Editing a minibinder against a xylanase

The target is endo-1,4-beta-xylanase from Cyanophyceae.

Target sequence, possibly one domain of the enzyme: VYNEGELEYNEEHQQGVLKLLERLKAKGTPVAALGVQSHLWGNRFDLNYKKFGKFLKNVADLGLKIMITELDVIDKDLPLDIAKRDRLVAIAYEDYLNTVLAEKAVIAVVNWGFTDRHNWITPSIPRQDGAPARPLPFDTNLQPKLAWNAIARAIDRSPKR

Starting binder: GKIVVLPVPDPDDEDDNVFYLVYTVDDDGKIVDPQLIIILRNNSSNTADAIRRLVEKLKKAIR

The two are predicted to dock like this:
Amino acid sequence: VYNEGELEYNEEHQQGVLKLLERLKAKGTPVAALGVQSHLWGNRFDLNYKKFGKFLKNVADLGLKIMITELDVIDKDLPLDIAKRDRLVAIAYEDYLNTVLAEKAVIAVVNWGFTDRHNWITPSIPRQDGAPARPLPFDTNLQPKLAWNAIARAIDRSPKR
Amino acid sequence: GKIVVLPVPDPDDEDDNVFYLVYTVDDDGKIVDPQLIIILRNNSSNTADAIRRLVEKLKKAIR
Repeated sequence: VYNEGELEYNEEHQQGVLKLLERLKAKGTPVAALGVQSHLWGNRFDLNYKKFGKFLKNVADLGLKIMITELDVIDKDLPLDIAKRDRLVAIAYEDYLNTVLAEKAVIAVVNWGFTDRHNWITPSIPRQDGAPARPLPFDTNLQPKLAWNAIARAIDRSPKR
Repeated sequence: GKIVVLPVPDPDDEDDNVFYLVYTVDDDGKIVDPQLIIILRNNSSNTADAIRRLVEKLKKAIR
């Protein structure tokens, strides 16, 4: 698996990776899958889902599978209010997954965590107000958040593989 | 630490999505770095129910 970060928002990076994958396939290098880290920013509404979906299709057309490898949502610039913040996190999950899961070459989704109790974002990308990050589908008490419902809907509505 | 893998068993249906909760247990018995892994297949299962089962398994493990 060739794993890459910062693909989702960067069309130039998408094209560079696609050209690299084309060269590797042409040379017979044994690459079976592209890994897409998918550390999302909850305040990034400029993700071009149509172009990103086309990028994923172009990867699939090379005969490669795709894995979502490090999925979470960075809430650094989202409101402090938990209910509002959690809704925005859920929207980011659902919009992204609806796009990527429409591509049948996507065969796996890995959350980079499970519960807000154990997340890399709180120590690594801290909120300015000092509140702990809430990037994951279950809260610190293992109760489901709206993001869980968003993930479940996206998975259940996705095409068969 | 010890690595633990908790599948939600796909009961006998090989076509269903498979859900794994993977974590490490440290020397104090605490759960560290849990991750949810979803393997996409021919897809006939109820994802919300599968993850609910994983959460119940996790709650038992931390008691």

Every structure and binding effect described here is computed rather than measured.

Q: What happens when the starting binder receives P34V, in its third strand, and N42R, in the following loop?

A: Predicted affinity rises, and this design becomes the current lead. Val34 keeps proline's packing and backbone hydrogen bond with target Phe114 and adds a backbone bond to target Gly113, plausibly because valine has the amide hydrogen that proline lacks. Its predecessor's contact with target His118 goes, but the binder's Val32 backbone now bonds to that residue. Arg42 rests against target Arg161, which Asn42 only grazed. Either edit could be responsible.

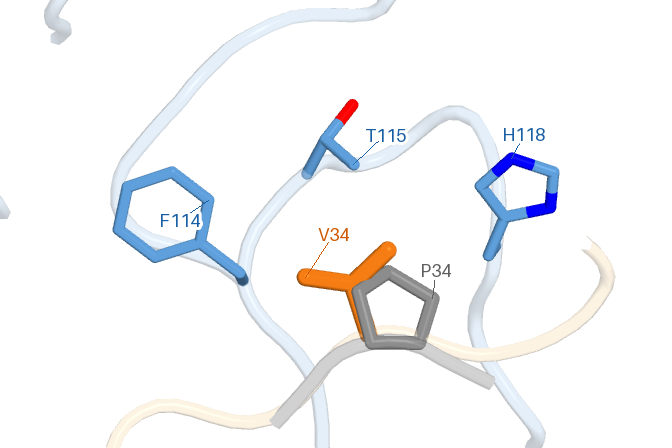
P34V beside target Phe114, Thr115 and His118, with the old side chain gray, the new one orange and target residues blue. Here and below, any dashes link polar atoms that lie close in one sampled model; the discussion ignores those that don't recur across predictions.

Q: How does the lead respond to V25T in the second strand, with Q35N and I39D in the third?

A: Computed binding goes down, so the edits are dropped. Position 25 makes no lasting target contact either way. Position 35 trades packing on target Trp112 for a hydrogen bond to the target's Gly113 backbone. Asp39 brings a charge near hydrophobic target Ile107, a possible mismatch, and binder Arg41 loses its backbone bond to target Arg161.

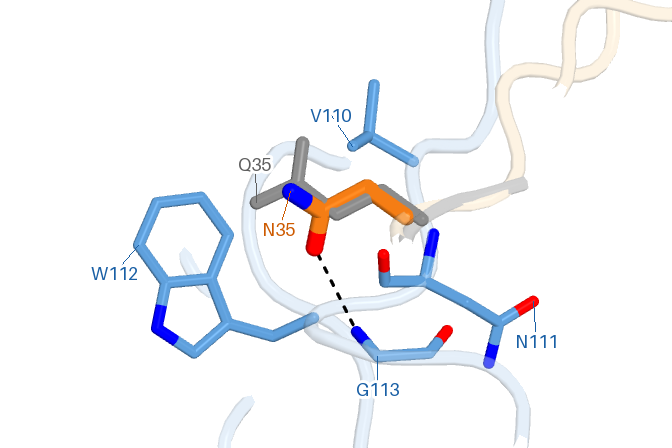
Q35N with target Val110, Asn111, Trp112 and Gly113.

Q: What about the loop edits I31T and R42I?

A: The calculation strongly disfavors them, and the lead stands. Ile31 had only brushed target His118, while Arg42 lay against target Arg161. The variant cannot be placed reliably on the target, leaving no new contacts to explain the loss.

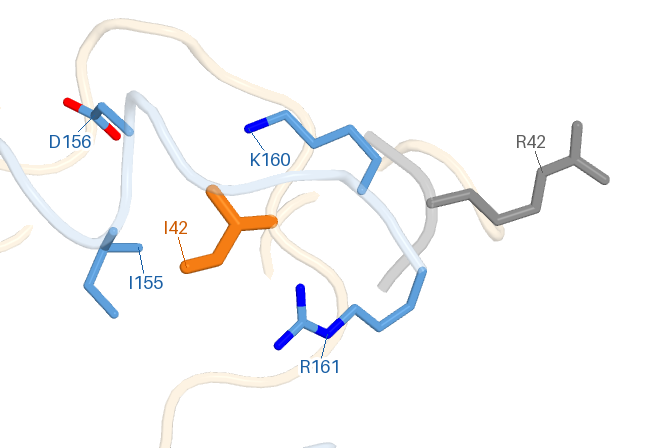
R42I laid onto the earlier design's pose, near target Ile155, Asp156, Lys160 and Arg161.

Q: Suppose Q35N comes with T47S and A48H, both in the binder's helix?

A: This is a better predicted binder, and all three edits carry forward. Ala48 hardly reached target Trp148, whereas His48 hydrogen-bonds to it and packs against target Trp148, Asn149 and Ala152. Ser47 preserves threonine's contacts, including hydrogen bonds to target Asp156. Asn35 leaves target Trp112 to bond with the target's Asn111 backbone, and binder Leu36 gains a backbone bond to target Gly113. Histidine's larger, polar ring is an appealing explanation, but its effect is not isolated.

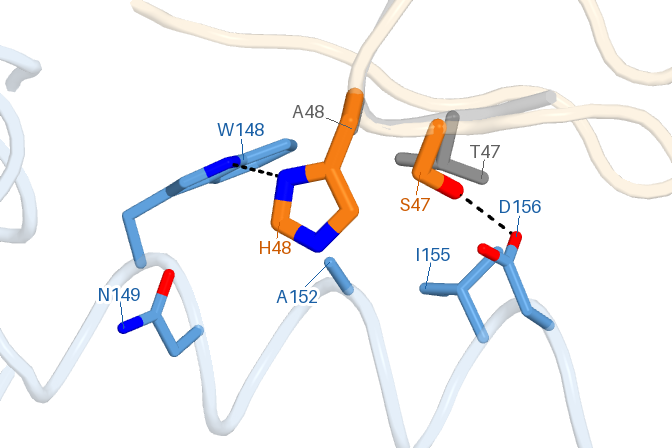
T47S and A48H with target Trp148, Asn149, Ala152, Ile155 and Asp156.

Q: What does L36Y do in the third strand?

A: Predicted affinity falls sharply, so leucine stays. Leu36 pairs its backbone with target Asn111 and Gly113 and sets its side chain against target Phe114. The variant has no dependable bound model; tyrosine's ring and hydroxyl may be too bulky or polar for this spot.

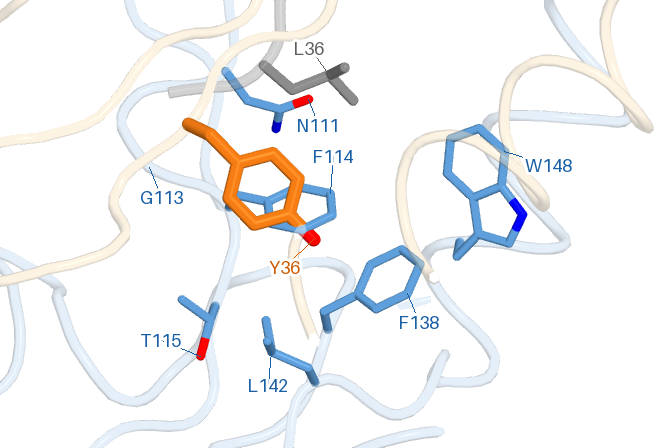
L36Y laid onto the earlier design's pose, among target Asn111, Gly113, Phe114, Thr115, Phe138, Leu142 and Trp148.

Q: How do I37L and I38L fare, further along that strand?

A: Computed binding drops a long way, and neither is kept. Ile37 sat against target Val110, which Leu37 only skims. Leu38 retains the backbone bond to target Val109 and the contact with target Ile155, but binder Leu36 loses its bond to target Gly113, and binder Leu40 parts from target Ile155. Isoleucine branches close to the backbone and generally suits strands, so shape may matter here even when size is unchanged.

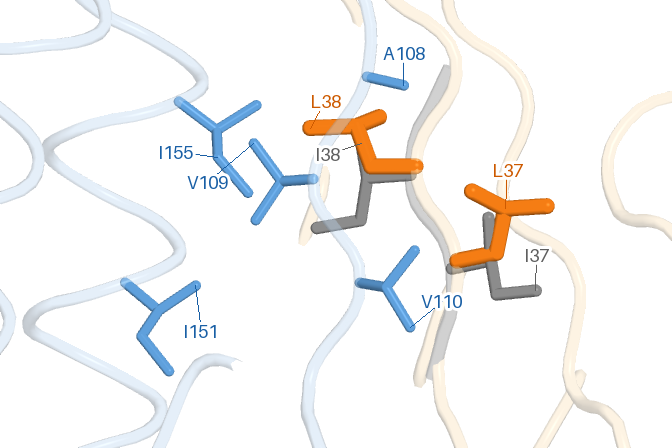
I37L and I38L with target Ala108, Val109, Val110, Ile151 and Ile155.

Q: What if F19Y and L21S, in the second strand, accompany L36Y?

A: The result is a much poorer predicted binder and is set aside. In the lead, Leu21 and Leu36 both touch target Phe114, while Phe19 lies at the fringe of target Trp148 and Ile155. No trustworthy complex emerges. Losing hydrophobic cover for that target ring may hurt, although L36Y alone already causes a large drop.

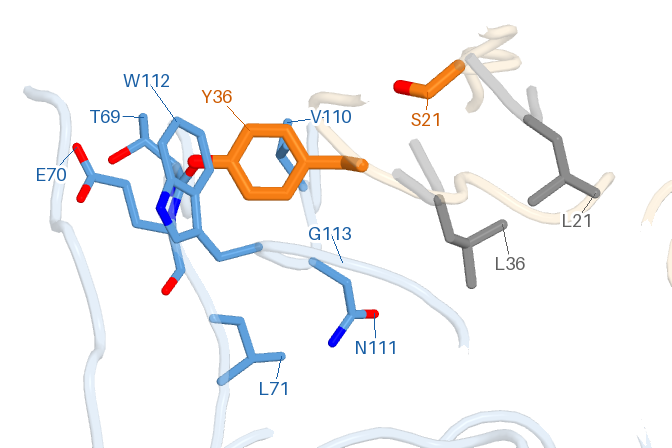
L36Y and L21S laid onto the earlier design's pose, with target Thr69, Glu70, Leu71, Val110, Asn111, Trp112 and Gly113.

Q: What follows from N35A and I38T in the third strand?

A: Predicted affinity decreases, leaving the lead in place. Alanine cannot make Asn35's side-chain hydrogen bond to the target's Asn111 backbone. Thr38 still bonds to target Val109 and meets target Ile155, but offers less hydrophobic surface. Both changes could contribute.

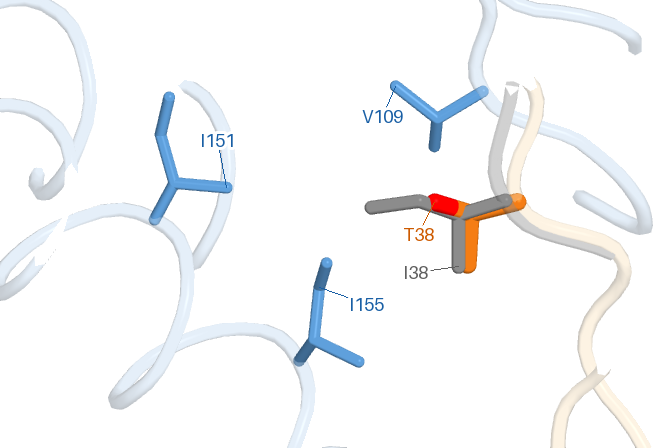
I38T beside target Val109, Ile151 and Ile155.

Q: How does the helix take S47R?

A: The edit is heavily disfavored by the calculation and is discarded. Ser47 nestles against target Trp148 and Ala152, with both backbone and side chain bonding to target Asp156. Arg47 holds no stable target contact. Although arginine could in principle pair with aspartate, this close approach seems to need a short side chain.

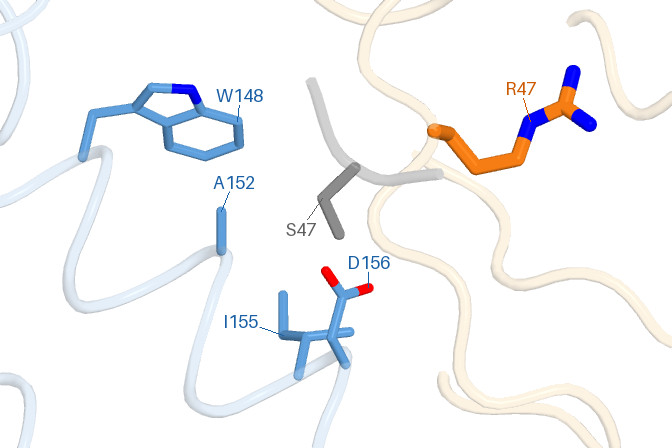
S47R with target Trp148, Ala152, Ile155 and Asp156.

Q: What is the effect of the loop edit N17Y?

A: Computed binding goes down steeply, so asparagine remains. Asn17 only grazes target Ile155, and Tyr17 finds no steady partner. Elsewhere, binder Leu36 and Leu40 lose their respective links to target Gly113 and Ile155. The contacts at position 17 do not explain so large an effect.

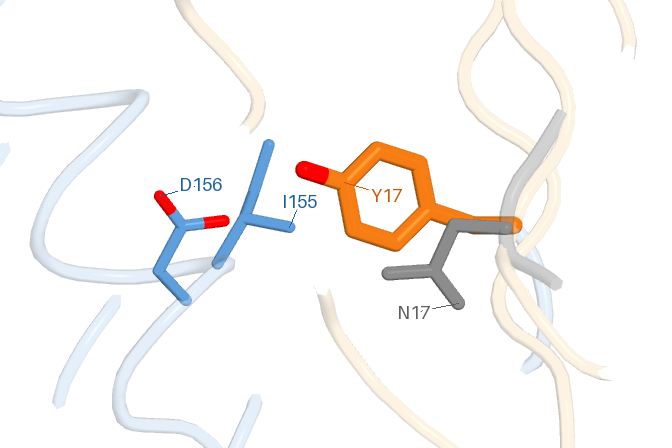
N17Y near target Ile155 and Asp156.

Q: And N43I, in the loop before the helix, together with S47N?

A: Predicted affinity is far lower, and the lead is unchanged. Asn43 had only marginal contact with target Lys160, whereas Ser47 was bonded to target Asp156. That makes the lost serine a reasonable suspect, but with paired edits and no reliable placement, the cause stays open.

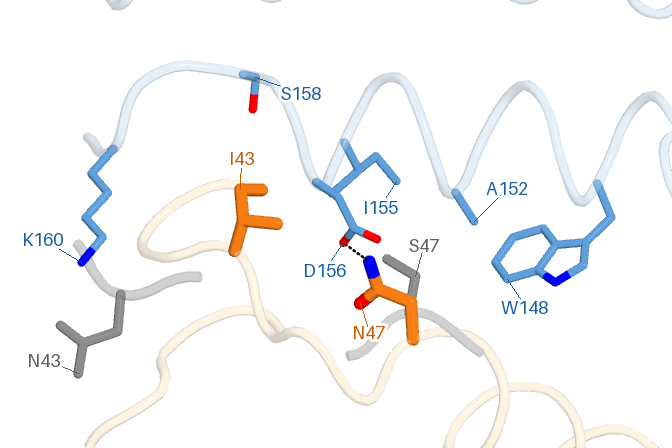
S47N and N43I with target Trp148, Ala152, Ile155, Asp156, Ser158 and Lys160.

Q: What does V34M bring to the third strand?

A: Computed binding goes up, making this the current lead. Like valine, Met34 lies against target Phe114, while its backbone bond shifts from that residue to target Gly113. Binder Ile31 also settles against target His118. The longer, flexible methionine may fit the aromatic ring more comfortably.

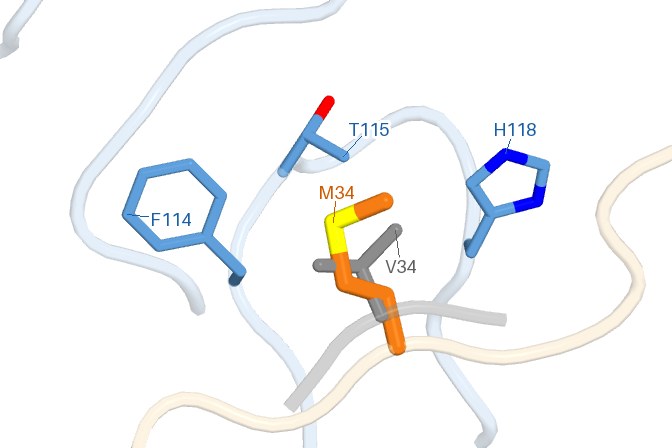
V34M beside target Phe114, Thr115 and His118.

Q: What happens when R42E reverses a charge in the loop?

A: Predicted affinity is about the same, and the lead keeps arginine. By now Arg42 only brushes target Lys160 and Arg161, as does Glu42. Opposite charges apparently offer little when the side chains scarcely meet.

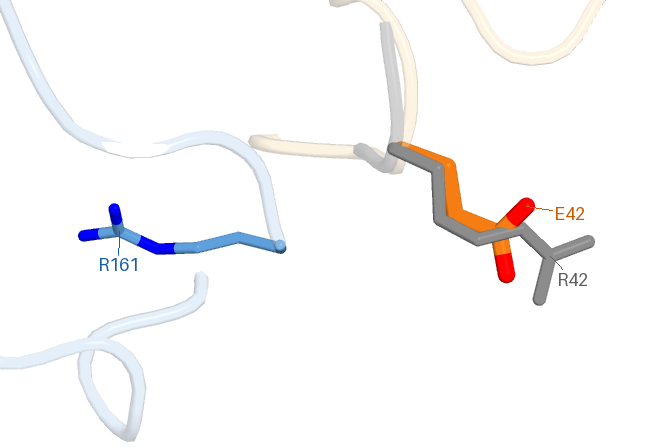
R42E near target Arg161.

Q: How about F19I in the second strand, with R41N and R42I in the loop?

A: This design is a far poorer predicted binder and is not retained. Phe19 and Arg42 were peripheral, while Arg41 formed a backbone bond with target Arg161. Asparagine could make that bond too, so a change in loop shape or binder folding is possible. Without a credible bound structure, neither can be confirmed.

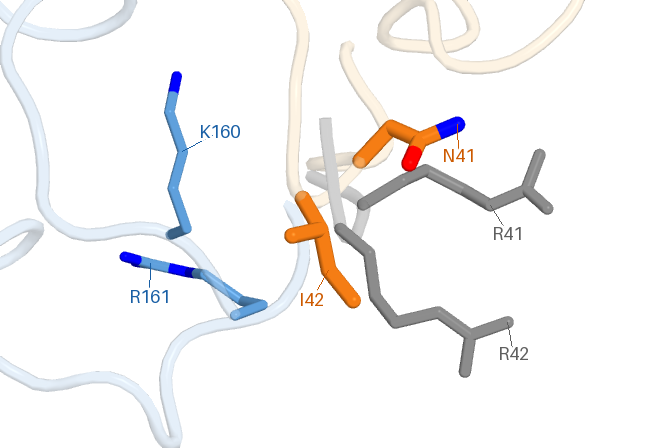
R41N and R42I with target Lys160 and Arg161.

Q: What does the third-strand edit I39D do alone?

A: Predicted affinity decreases greatly, and isoleucine stays. Ile39 only lightly touches target Ile107 and Ala108, and Asp39 skims just the former. Yet backbone bonds vanish on either side, between binder Leu36 and target Gly113 and between binder Arg41 and target Arg161. Aspartate is charged and a poor strand former, so it may unsettle the whole segment.

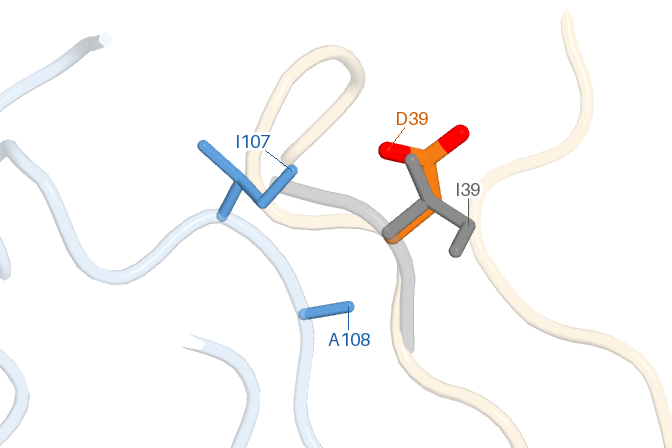
I39D beside target Ile107 and Ala108.

Q: What comes of pairing I38T with L40T, just past the strand?

A: The calculation strongly disfavors the pair, so the lead holds. Leu40 lies among target Val106, Ile107, Ile155 and Arg161, and Ile38 also meets target Ile155. The variant's position on the target is uncertain, but smaller, more polar threonines would probably cover this largely hydrophobic patch poorly.

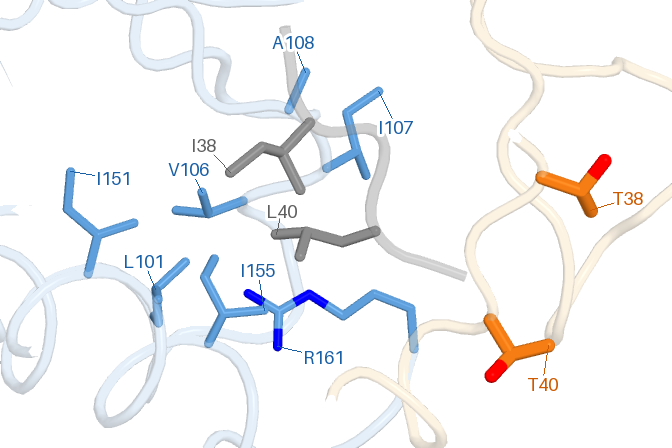
L40T and I38T laid onto the earlier design's pose, with target Leu101, Val106, Ile107, Ala108, Ile151, Ile155 and Arg161.

Q: How does the third strand respond to I37V?

A: Computed binding is essentially unchanged, and the lead retains isoleucine. Val37 rests on target Val110 just as Ile37 does. Both branch next to the backbone, and isoleucine's extra carbon appears dispensable.

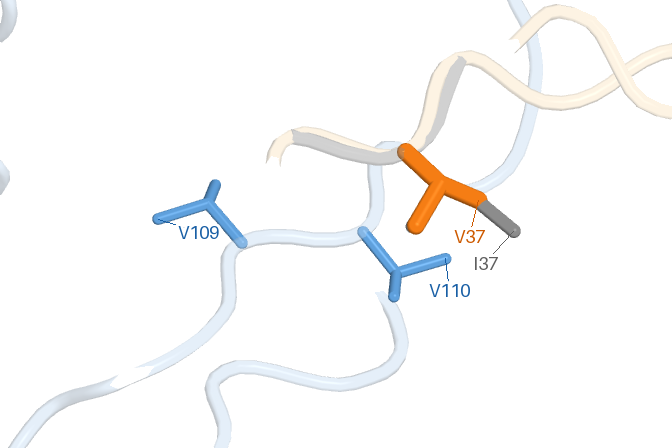
I37V with target Val109 and Val110.

Q: What about I38N at the neighboring position?

A: Predicted affinity falls a long way, and the edit is rejected. Asn38 keeps the backbone bond to target Val109 but loses contact with target Ile155, as does binder Leu40. Backbone pairing seems insufficient here without a suitably shaped hydrophobic side chain.

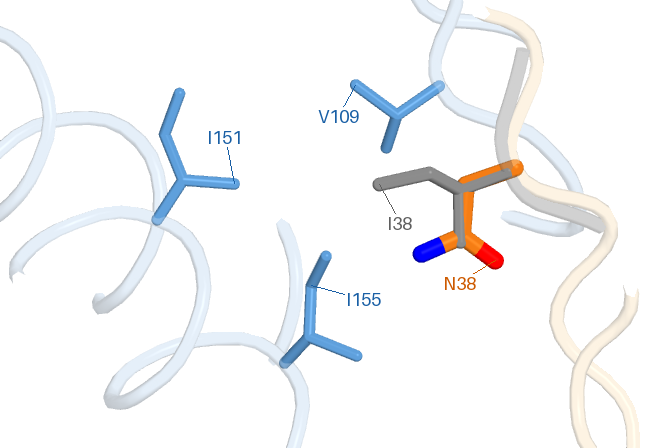
I38N beside target Val109, Ile151 and Ile155.

The best design overall is the lead produced by V34M. It carries P34M, Q35N, N42R, T47S and A48H relative to the start, is a far better predicted binder, and has a confidently modelled interface.

Its sequence: GKIVVLPVPDPDDEDDNVFYLVYTVDDDGKIVDMNLIIILRRNSSNSHDAIRRLVEKLKKAIR

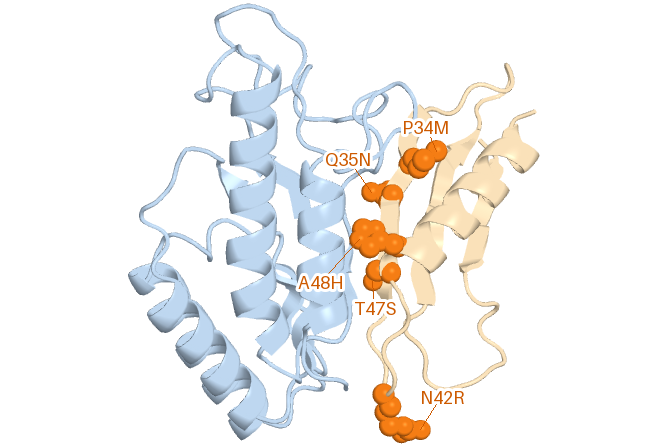
The whole final complex, with the target pale blue, the binder pale orange and side chains that differ from the start as orange spheres.

Against this target, the predictions favor a binder strand that pairs its backbone with target Val109, Asn111 and Gly113, extended by loop bonds to target Ile107 and Arg161. Its side chains are mostly hydrophobic: methionine at 34 and leucine at 36 against target Phe114, isoleucine or valine at 37 against target Val110, and isoleucine at 38, with leucine at 40, against target Ile155. Binder Asn35 adds a hydrogen bond, and Ile39 seems to support the strand despite little contact.

On the binder's helix, the predictions favor a small hydroxyl-bearing residue at 47 facing target Asp156, and the best combination has histidine at 48 beside target Trp148. Binder Leu21, Ile51, Val55 and Leu58 complete the hydrophobic cover over target Phe114, Phe138 and Leu142, though none is tested alone. The calculations argue against tyrosine at 17 or 36, arginine at 47, polar replacements at 38, aspartate at 39, and leucines at 37 and 38 together.